# Reading a nanobody interface on RsfS

A tryptophan stands on one strand of our target, the ribosomal silencing factor RsfS from Gammaproteobacteria, with a helix-borne tyrosine nearby. Around them lies a mixture of greasy and acidic side chains. What should a nanobody offer such a surface?

The target sequence: MQVEEIKSFINEKIDELKARDVLELDVSQKSSFTQCMLICSGNSKQHVRSIAKHVALEAKRSELEMVGIEGEDTGEWVLVDFGDVILHVMTDEQRDHYQIEKLWQ

The starting nanobody: QVQLQESGGGLVQAGGSLRLSCAASGITSSNYIAAWYRQTPGKQRERIAIINPIGTAVYVDSVKGRFTISRDDAKNTMYLQMNSLIPEDTAVYYCNLGVFTSSGPQNFWGRGTQVTVSS

Computed backbone of the complex, before any changes:
């Protein structure tokens, strides 16, 4: 699956669970590899877990290769890694602490 | 200028261990995502481990259970502990930082360090 298809898949699934403040960043320009970050927020640790789990489960059902999912135990900042695209699901507290939106403004 | 320098590579026998270090200069905070990549001749670089600022790490299956990525933010240094090495781990290993800047995240790469695992 191409990077654009992976991004579209993730955006659809996070929208289904009402993820907020979606931010997309392309952090690599080299021809030998590509990296894209998708970042979104959940309302609580449980909401963050639910968003990340939904994406991971639906990726499995769609036979989309996933490198892994980590951080569910705390629910503060969960990574769902698809290789060329990495989804970050964060609580507002973590988002504010690292000021991700402010750094890109 | 952000600059990264890997060290700790070398020749090791199968079953052995190495600890790679990635020293970062020119950064002013721990606000970055860190990763290790490796590359064998004729192949694309492969991301094998990634770690975020709160310590959450993801590994590819081929190294899971054997390699551990970590970071020491006081020293601006990232590590890769490699245990139970096998000849297939032979590669040039690169560190990568995705540093959050006012212009968005920027990637910085080290020059790489050779790891050779003999049978």
């Amino acid at each position: 699956m191409q990077v654009e298809e992976i991004k579209s898949f993730i955006n659809e699934k996070i929208d289904e669970l009402k993820a907020r403040d979606v931010l997309e960043l392309d952090v690599s320009q080299k021809s030998s590899f590509t990296q894209c970050m998708l970042i979104c927020s959940g309302n609580s640790k449980q909401h963050v877990r639910s968003i990340a789990k939904h994406v991971a489960l639906e990726a499995k059902r769609s036979e989309l290769e996933m490198v892994g999912i980590e951080g569910e135990d705390t629910g503060e900042w969960v990574l769902v890694d698809f290789g060329d695209v990495i989804l970050h699901v964060m609580t507002d507290e973590q988002r504010d602490h690292y000021q991700i939106e402010k750094l890109w403004q | 200028q952000v600059q990264l320098q890997e060290s700790g590579g070398g020749l090791v026998q199968a079953g052995g261990s190495l600890r790679l270090s990635c020293a970062a200069s020119g950064i002013t905070s721990s606000n970055y995502i860190a990763a290790w990549y490796r590359q064998t001749p004729g192949k694309q670089r492969e991301r094998i481990a990634i770690i975020n600022p709160i310590g959450t790490a993801v590994y590819v299956d081929s190294v899971k259970g054997r390699f551990t990525i970590s970071r020491d933010d006081a020293k601006n240094t990232m590590y890769l502990q490699m245990n139970s090495l096998i000849p297939e781990d032979t590669a040039v290993y690169y560190c990568n930082l995705g540093v959050f800047t006012s212009s968005g995240p920027q990637n910085f790469w080290g020059r790489g360090t050779q790891v050779t695992v003999s049978s």

Every structure and binding effect here is computed, and none is measured. Numbering runs sequentially along each chain, without an antibody numbering scheme. Each mutant carries one or two swaps in the nanobody and is compared with the parent, the best design up to that point.

## 1. P105K

Problem: After the P105K swap in CDR3, does predicted binding go down?

Solution: No, it goes up. The binder's Pro105 rests on the target's Leu25, Val27 and Trp104, whereas lysine finds no lasting partner. The pose shifts, and contacts elsewhere with target Gly68, Gly83 and Leu103 disappear. These losses do not explain the gain, but the mutant becomes the parent.

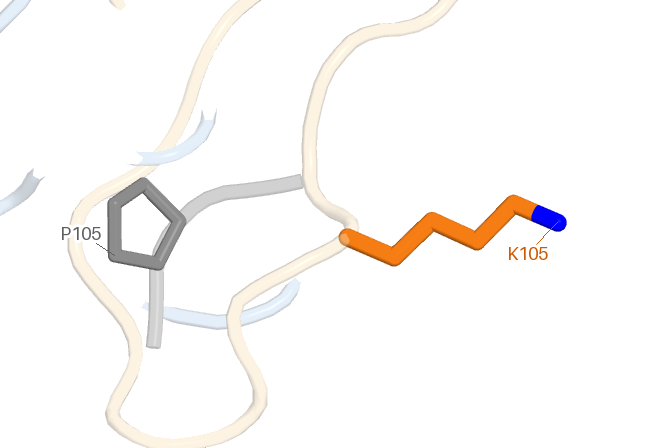
P105K, with the old side chain in gray and the new in orange; target residues, blue in these close-ups, are too distant to appear here. Only one of the repeated predictions is pictured each time, with dashes for its possible hydrogen bonds; the description keeps to bonds found in a majority of the models.

## 2. I27E and I54R

Problem: Is I27E in CDR1, together with I54R in CDR2, a predicted upgrade over the parent?

Solution: No, it is a steep downgrade, with no reliable pose. The binder's Ile27 has no steady contact, but its Ile54 lies against the target's Trp77 and Tyr98. Placing a charge beside those rings is the likelier problem, although the two swaps cannot be separated.

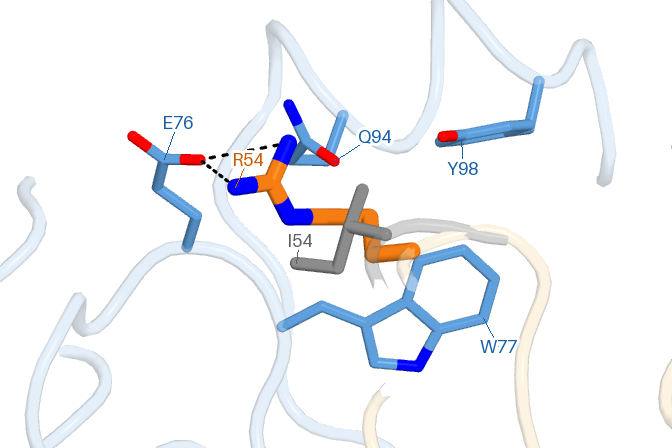
I54R beside target Glu76, Trp77, Gln94 and Tyr98.

## 3. I54D

Problem: With I54D alone, would the binder be expected to hold the target more firmly?

Solution: No, far less firmly, and its placement becomes uncertain. Aspartate probably cannot replace the hydrocarbon surface that isoleucine presents to target Trp77 and Tyr98, and burying a carboxylate costs it its water. The target's nearby Glu76 may also repel it.

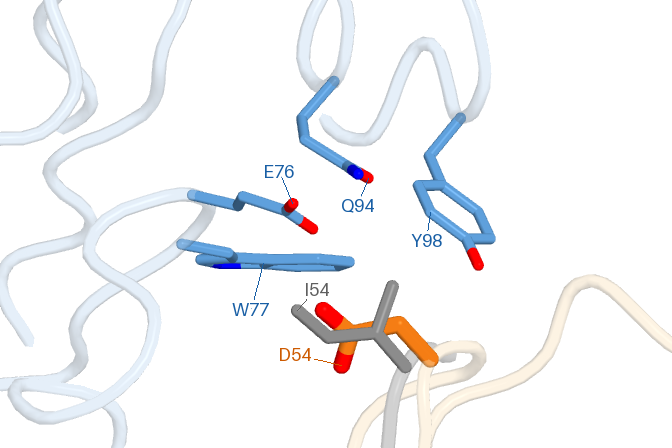
I54D with the target's Glu76, Trp77, Gln94 and Tyr98.

## 4. I50R and P53L

Problem: Which word fits predicted binding with I50R and P53L, both in CDR2: stronger or weaker?

Solution: Weaker, by a wide margin. The binder's Ile50 only grazes target Gln35, Asp81 and Ile86, while Pro53 sits against Trp77 and Tyr98. Arginine could in principle pair with Asp81, but no dependable complex emerges to show it. Either swap could be responsible.

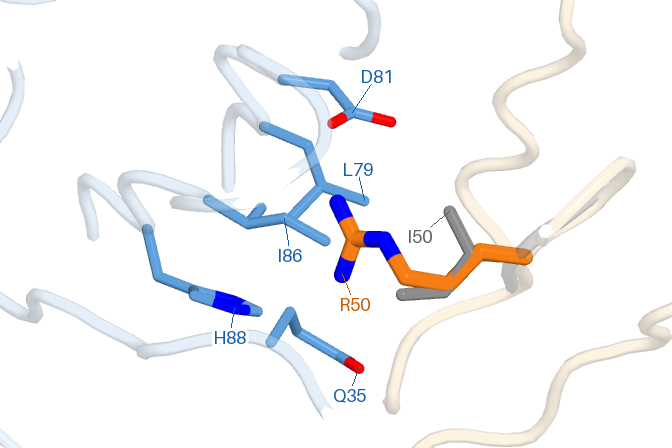
I50R laid onto the parent's pose, near target Gln35, Asp81 and Ile86.

## 5. A57Y

Problem: Could A57Y in CDR2 boost the computed affinity?

Solution: No, it likely reduces it sharply. The binder's Ala57 merely brushes target Glu70, and the tyrosine mutant has no trustworthy pose. So slight a contact does not explain the loss; perhaps a large side chain disturbs the loop itself.

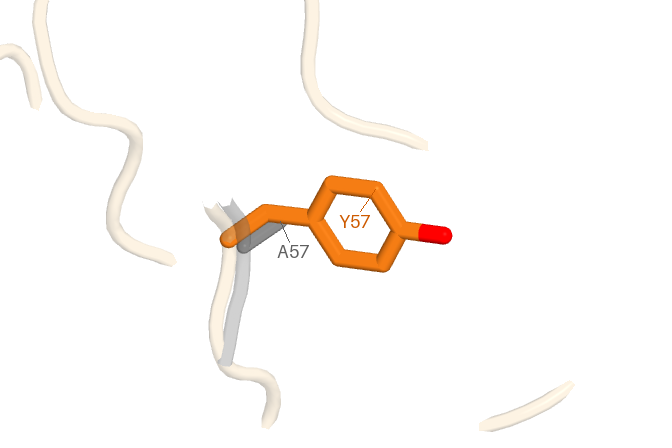
A57Y, with no target residue near enough to draw.

## 6. I54V and N107D

Problem: If I54V and the CDR3 swap N107D go in, is the modelled complex more or less stable?

Solution: Much less stable, with no settled arrangement. Valine is one carbon smaller than the isoleucine touching target Trp77 and Tyr98. Aspartate adds a charge where the binder's Asn107 now meets target Thr34. Both changes look modest, and we cannot tell which does the damage.

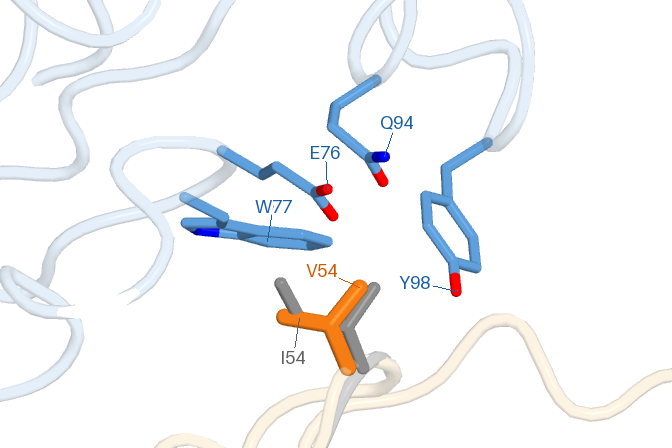
I54V facing target Glu76, Trp77, Gln94 and Tyr98.

## 7. P53L

Problem: With P53L on its own, does predicted binding fall?

Solution: Yes, it falls a long way, and the pose is no longer credible. This swap is therefore harmful even without I50R. Leucine is hydrophobic too, so the likely lesson is shape: proline restrains the binder's backbone while fitting compactly against target Trp77 and Tyr98.

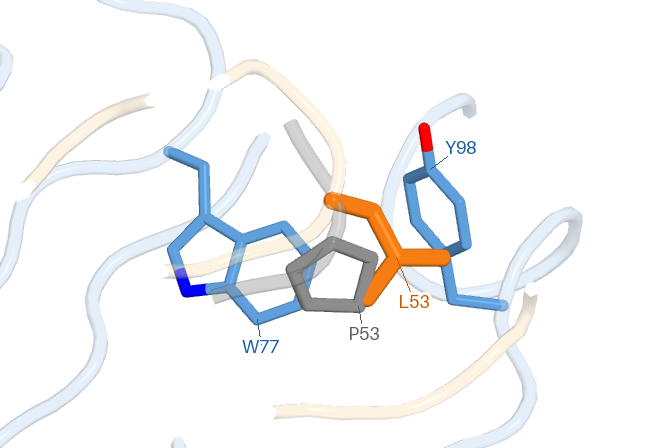
P53L next to the target's Trp77 and Tyr98.

## 8. N31I and N52H

Problem: Do N31I in CDR1 and N52H in CDR2 amount to a predicted upgrade?

Solution: No, they are a large downgrade, leaving the docking unresolved. In the parent, Asn31 touches target Tyr98 and Asn52 touches target Trp77. Isoleucine removes a polar amide and histidine adds a bulkier ring, so either might spoil the fit around the aromatic pair.

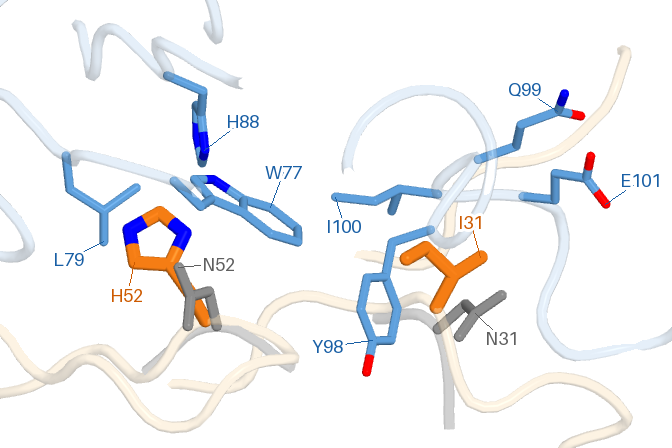
N31I and N52H overlaid on the parent's pose, with target Trp77, His88 and Tyr98 among their neighbors.

## 9. T56S

Problem: Would T56S in CDR2 give a firmer hold in the model?

Solution: No, a much looser one, without a convincing pose. The binder's Thr56 leans on target Glu70 and Leu79. Serine keeps the hydroxyl but drops the methyl group, which suggests that nonpolar bulk or the branched shape is what counts here.

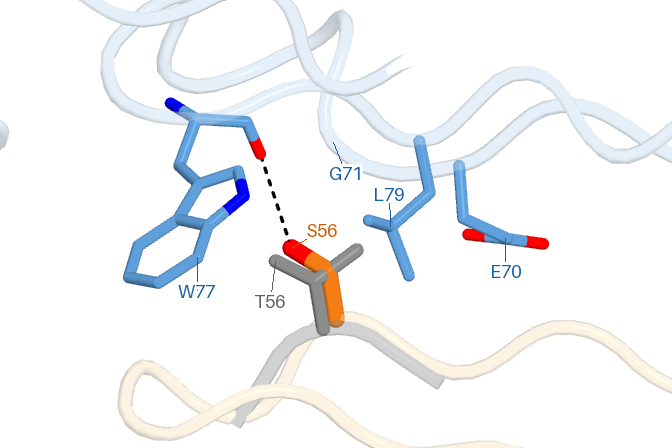
T56S near target Glu70, Gly71, Trp77 and Leu79.

## 10. P53R and F100L

Problem: With P53R and the CDR3 swap F100L, is computed binding stronger or weaker?

Solution: Far weaker, and no binding mode is well supported. Arginine replaces the proline beside target Trp77 and Tyr98. Leucine shrinks the binder's Phe100, which nestles among target Leu25, Met37, Ile39 and Ile100. Two hydrophobic contact sites change at once, so the blame stays undivided.

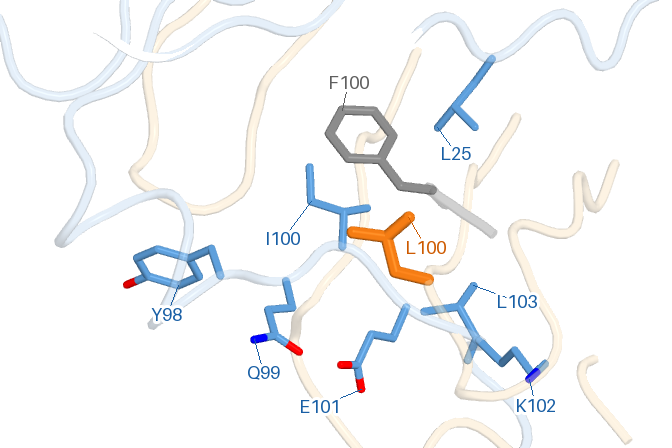
F100L superposed on the parent's pose, near target Leu25, Tyr98, Ile100 and Leu103.

## 11. P53I and K105L

Problem: Could P53I with K105L raise the predicted affinity?

Solution: No, it likely lowers it greatly, and the binder cannot be placed with confidence. Its Lys105 has no steady contact to lose, while Pro53 has target Trp77 and Tyr98. Given the P53L result, losing proline is the natural suspect, though Leu105 is not cleared.

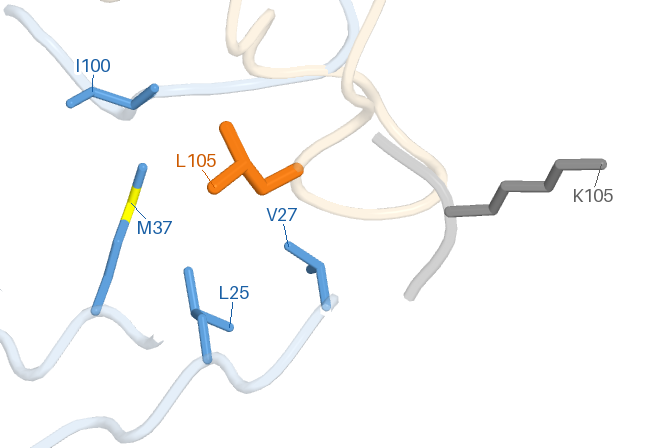
K105L set onto the parent's pose, beside target Leu25, Val27, Met37 and Ile100.

## 12. F100Y

Problem: Does F100Y make the modelled complex more or less stable?

Solution: Far less stable, with the pose in doubt. Tyrosine adds only a hydroxyl, but the binder's ring sits among target Leu25, Met37, Ile39 and Ile100. None of those side chains is a good hydrogen-bond partner, so the hydroxyl probably pays for burial and gains little.

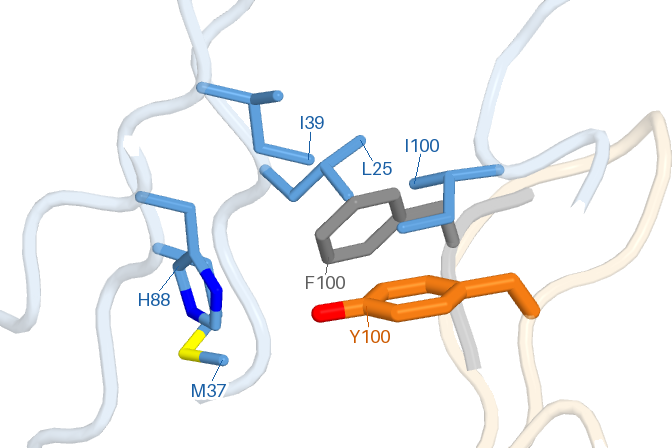
F100Y among target Leu25, Met37, Ile39, His88 and Ile100.

## 13. I54W and F108W

Problem: After I54W and the CDR3 swap F108W, does expected binding drop?

Solution: Yes, it drops steeply, and no clear pose remains. The binder's Ile54 meets target Trp77 and Tyr98, and its Phe108 meets target Trp104. Tryptophans might stack on such partners, but they need room, and crowding at either position could account for the result.

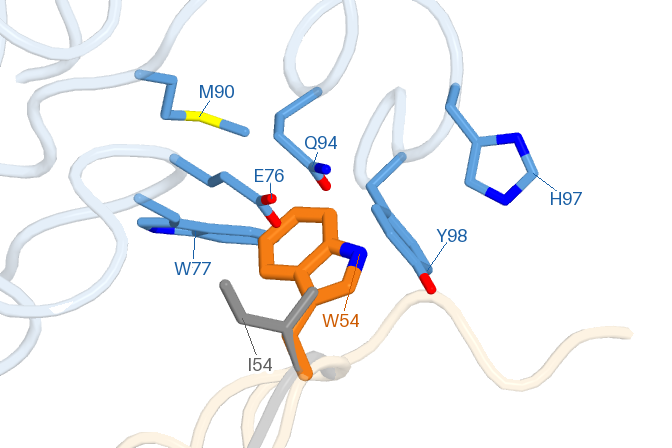
I54W placed on the parent's pose, near target Trp77, Met90, His97 and Tyr98.

## 14. I27T and F100Y

Problem: Is F100Y a predicted upgrade when I27T accompanies it?

Solution: No, it is a downgrade, though milder than F100Y alone. The binder's Thr27 reaches target Trp104, where isoleucine had no steady partner. Tyr100 keeps target Leu25, Met37 and Ile100 but loses Ile39. Elsewhere, binder Lys105 gains target Val27 and binder Ile33 leaves Trp77. Threonine seems to soften the cost of tyrosine, but the parent stays.

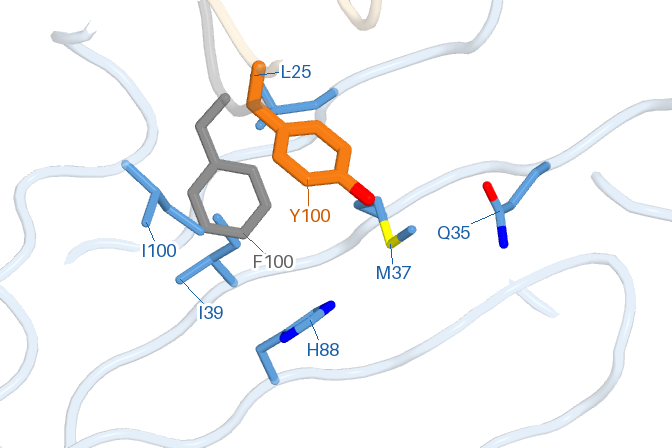
F100Y in the double mutant, with target Leu25, Met37, Ile39 and Ile100 around it.

## 15. N52S and T101S

Problem: Given N52S in CDR2 and T101S in CDR3, would the predicted grip be firmer?

Solution: No, much less firm, with no reliable docking. Both swaps shorten a side chain in contact: the binder's Asn52 against target Trp77 and its Thr101 against target Lys102. Lost packing at either place is plausible, but neither swap is tested alone.

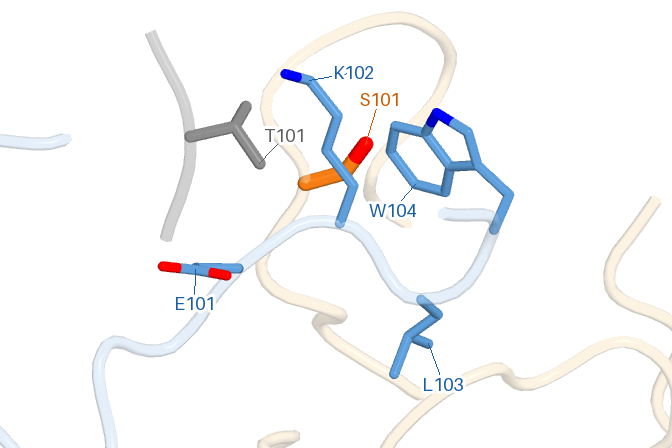
T101S laid over the parent's pose, by target Glu101, Lys102, Leu103 and Trp104.

## 16. T56V and G98A

Problem: For T56V with the CDR3 swap G98A, is predicted binding stronger or weaker?

Solution: Much stronger. The binder's Val56 keeps target Glu70 and Leu79 and adds Gly71, while Ala98 reaches Met37, which glycine did not steadily touch. Binder Arg47 takes over from Tyr37 in hydrogen bonding to target Gln35 and yields Ile86 to binder Ile50; Asn107 picks up target Val27.

Valine keeps threonine's branching with a methyl in place of the hydroxyl, consistent with the serine result. Both swaps add nonpolar surface, so neither earns the credit alone. This mutant is the new parent.

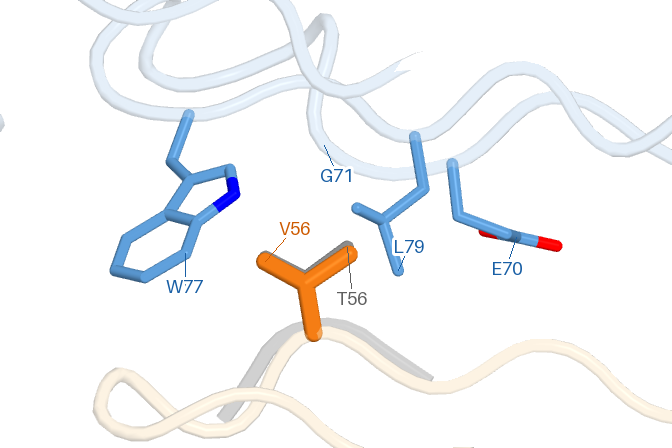
T56V with target Glu70, Gly71, Trp77 and Leu79.

## 17. A57R and F100Q

Problem: Could A57R plus F100Q boost binding in the model?

Solution: No, the pair likely reduces it severely. The binder's Arg57, like alanine, only skims target Glu70. In this parent, Phe100 contacts target Ile39 and Trp77 and forms a backbone hydrogen bond with Glu101; glutamine instead lies against Lys102 and Leu103.

The pose moves. Binder Ile33 trades target Trp77 and His88 for Ile100, Arg47 loses its bond to Gln35, and Gln106 gains one to the backbone of target Leu103. Losing the aromatic anchor may drive this, though Arg57 could contribute.

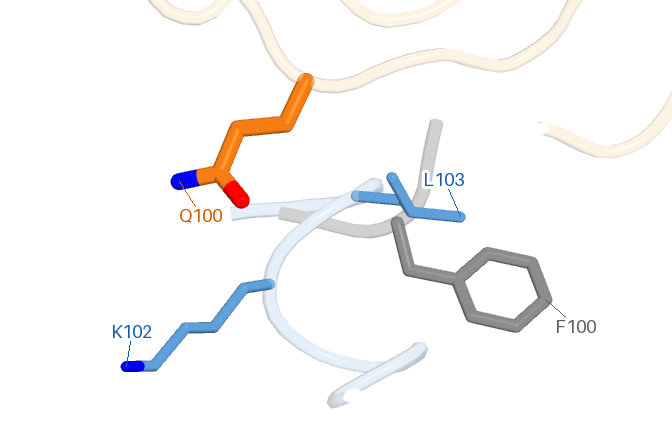
F100Q near target Lys102 and Leu103, with the parent laid onto the mutant's pose.

## 18. K105P and N107L

Problem: With K105P and N107L in CDR3, is the computed complex more or less stable?

Solution: More stable. The binder's Lys105 hardly reaches target Asp26, whereas the restored proline covers Leu25, Val27 and Trp104. Leu107 keeps target Val27 and adds Gln29. As the pose shifts, binder Arg47 regains target Ile86 and Val58 gains Val67, while the Arg47 bond to Gln35, Ile33's contact with Met37 and Ile50's with Ile86 go.

Proline lost to lysine earlier, so either its value depends on its neighbors or leucine supplies the gain. Both swaps carry forward.

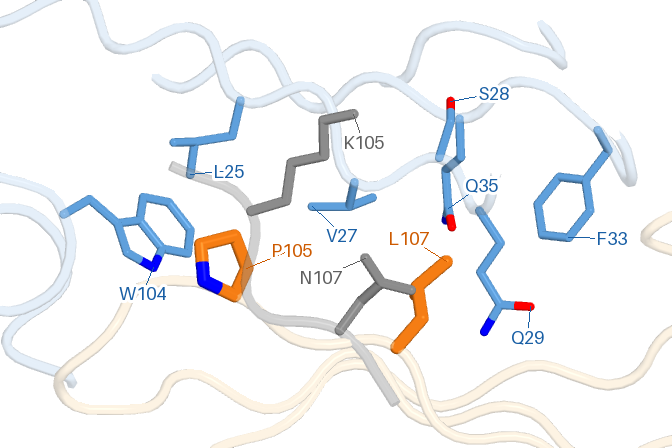
K105P and N107L against target Leu25, Val27, Gln29 and Trp104.

## 19. A98F and T101D

Problem: After A98F and T101D in CDR3, does predicted binding go down?

Solution: No, it rises. The binder's Ala98 has no steady contact in this parent, but phenylalanine spans target Leu25, Val27, Gln35 and Met37. Asp101 only brushes target Leu103, where threonine brushed both Leu103 and Trp104. Binder Asn31 stops packing against target Tyr98. The ring filling a largely greasy space is the likelier cause, though it is not isolated. Both swaps are kept.

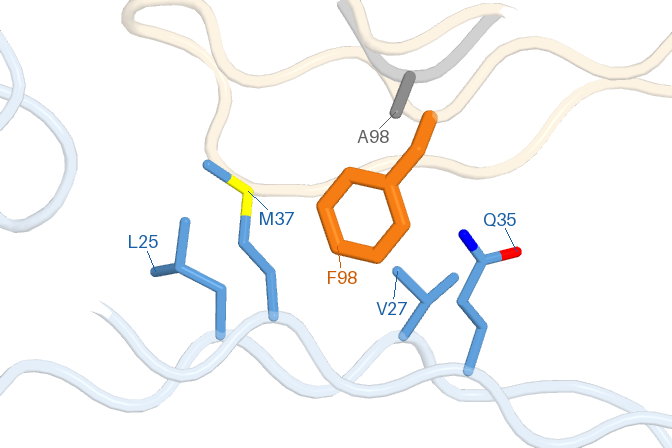
A98F beside target Leu25, Val27, Gln35 and Met37.

## What the predictions favor

The best design overall is mutant 19, with a confidently modelled interface and far better predicted binding than the start. It carries T56V, G98F, T101D and N107L, with proline back at position 105.

The final sequence: QVQLQESGGGLVQAGGSLRLSCAASGITSSNYIAAWYRQTPGKQRERIAIINPIGVAVYVDSVKGRFTISRDDAKNTMYLQMNSLIPEDTAVYYCNLFVFDSSGPQLFWGRGTQVTVSS

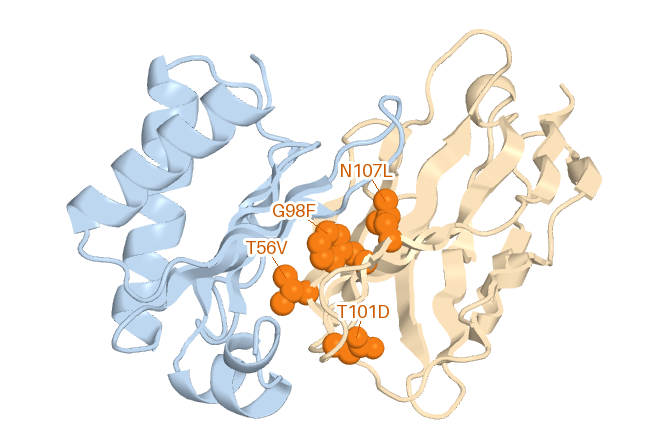
The final complex, with the target in pale blue, the binder in pale orange and side chains that differ from the start as orange spheres.

At the target's Trp77 and Tyr98, the predictions favor keeping the binder's compact Asn52, Pro53 and Ile54, with Asn31 hydrogen bonding to the Tyr98 backbone. Beside target Leu79, they favor a branched, nonpolar side chain at binder position 56, accompanied by Val58.

The target's greasy stretch of Leu25, Val27, Met37, Ile100 and Leu103 appears to suit hydrophobic CDR3 residues: phenylalanines at 98 and 100, with Pro105 and Leu107 alongside. The binder's framework, never swapped here, completes the modelled interface: Arg47 forms a salt bridge with target Asp81, Tyr37 hydrogen bonds to Gln35, and Arg45 and Trp109 meet Phe33.

The clearest things to avoid in the binder, each predicted to be costly on its own, are leucine for Pro53, a negative charge at 54, trimming 56 to serine, a bulky ring at 57 and a hydroxyl on the ring at 100.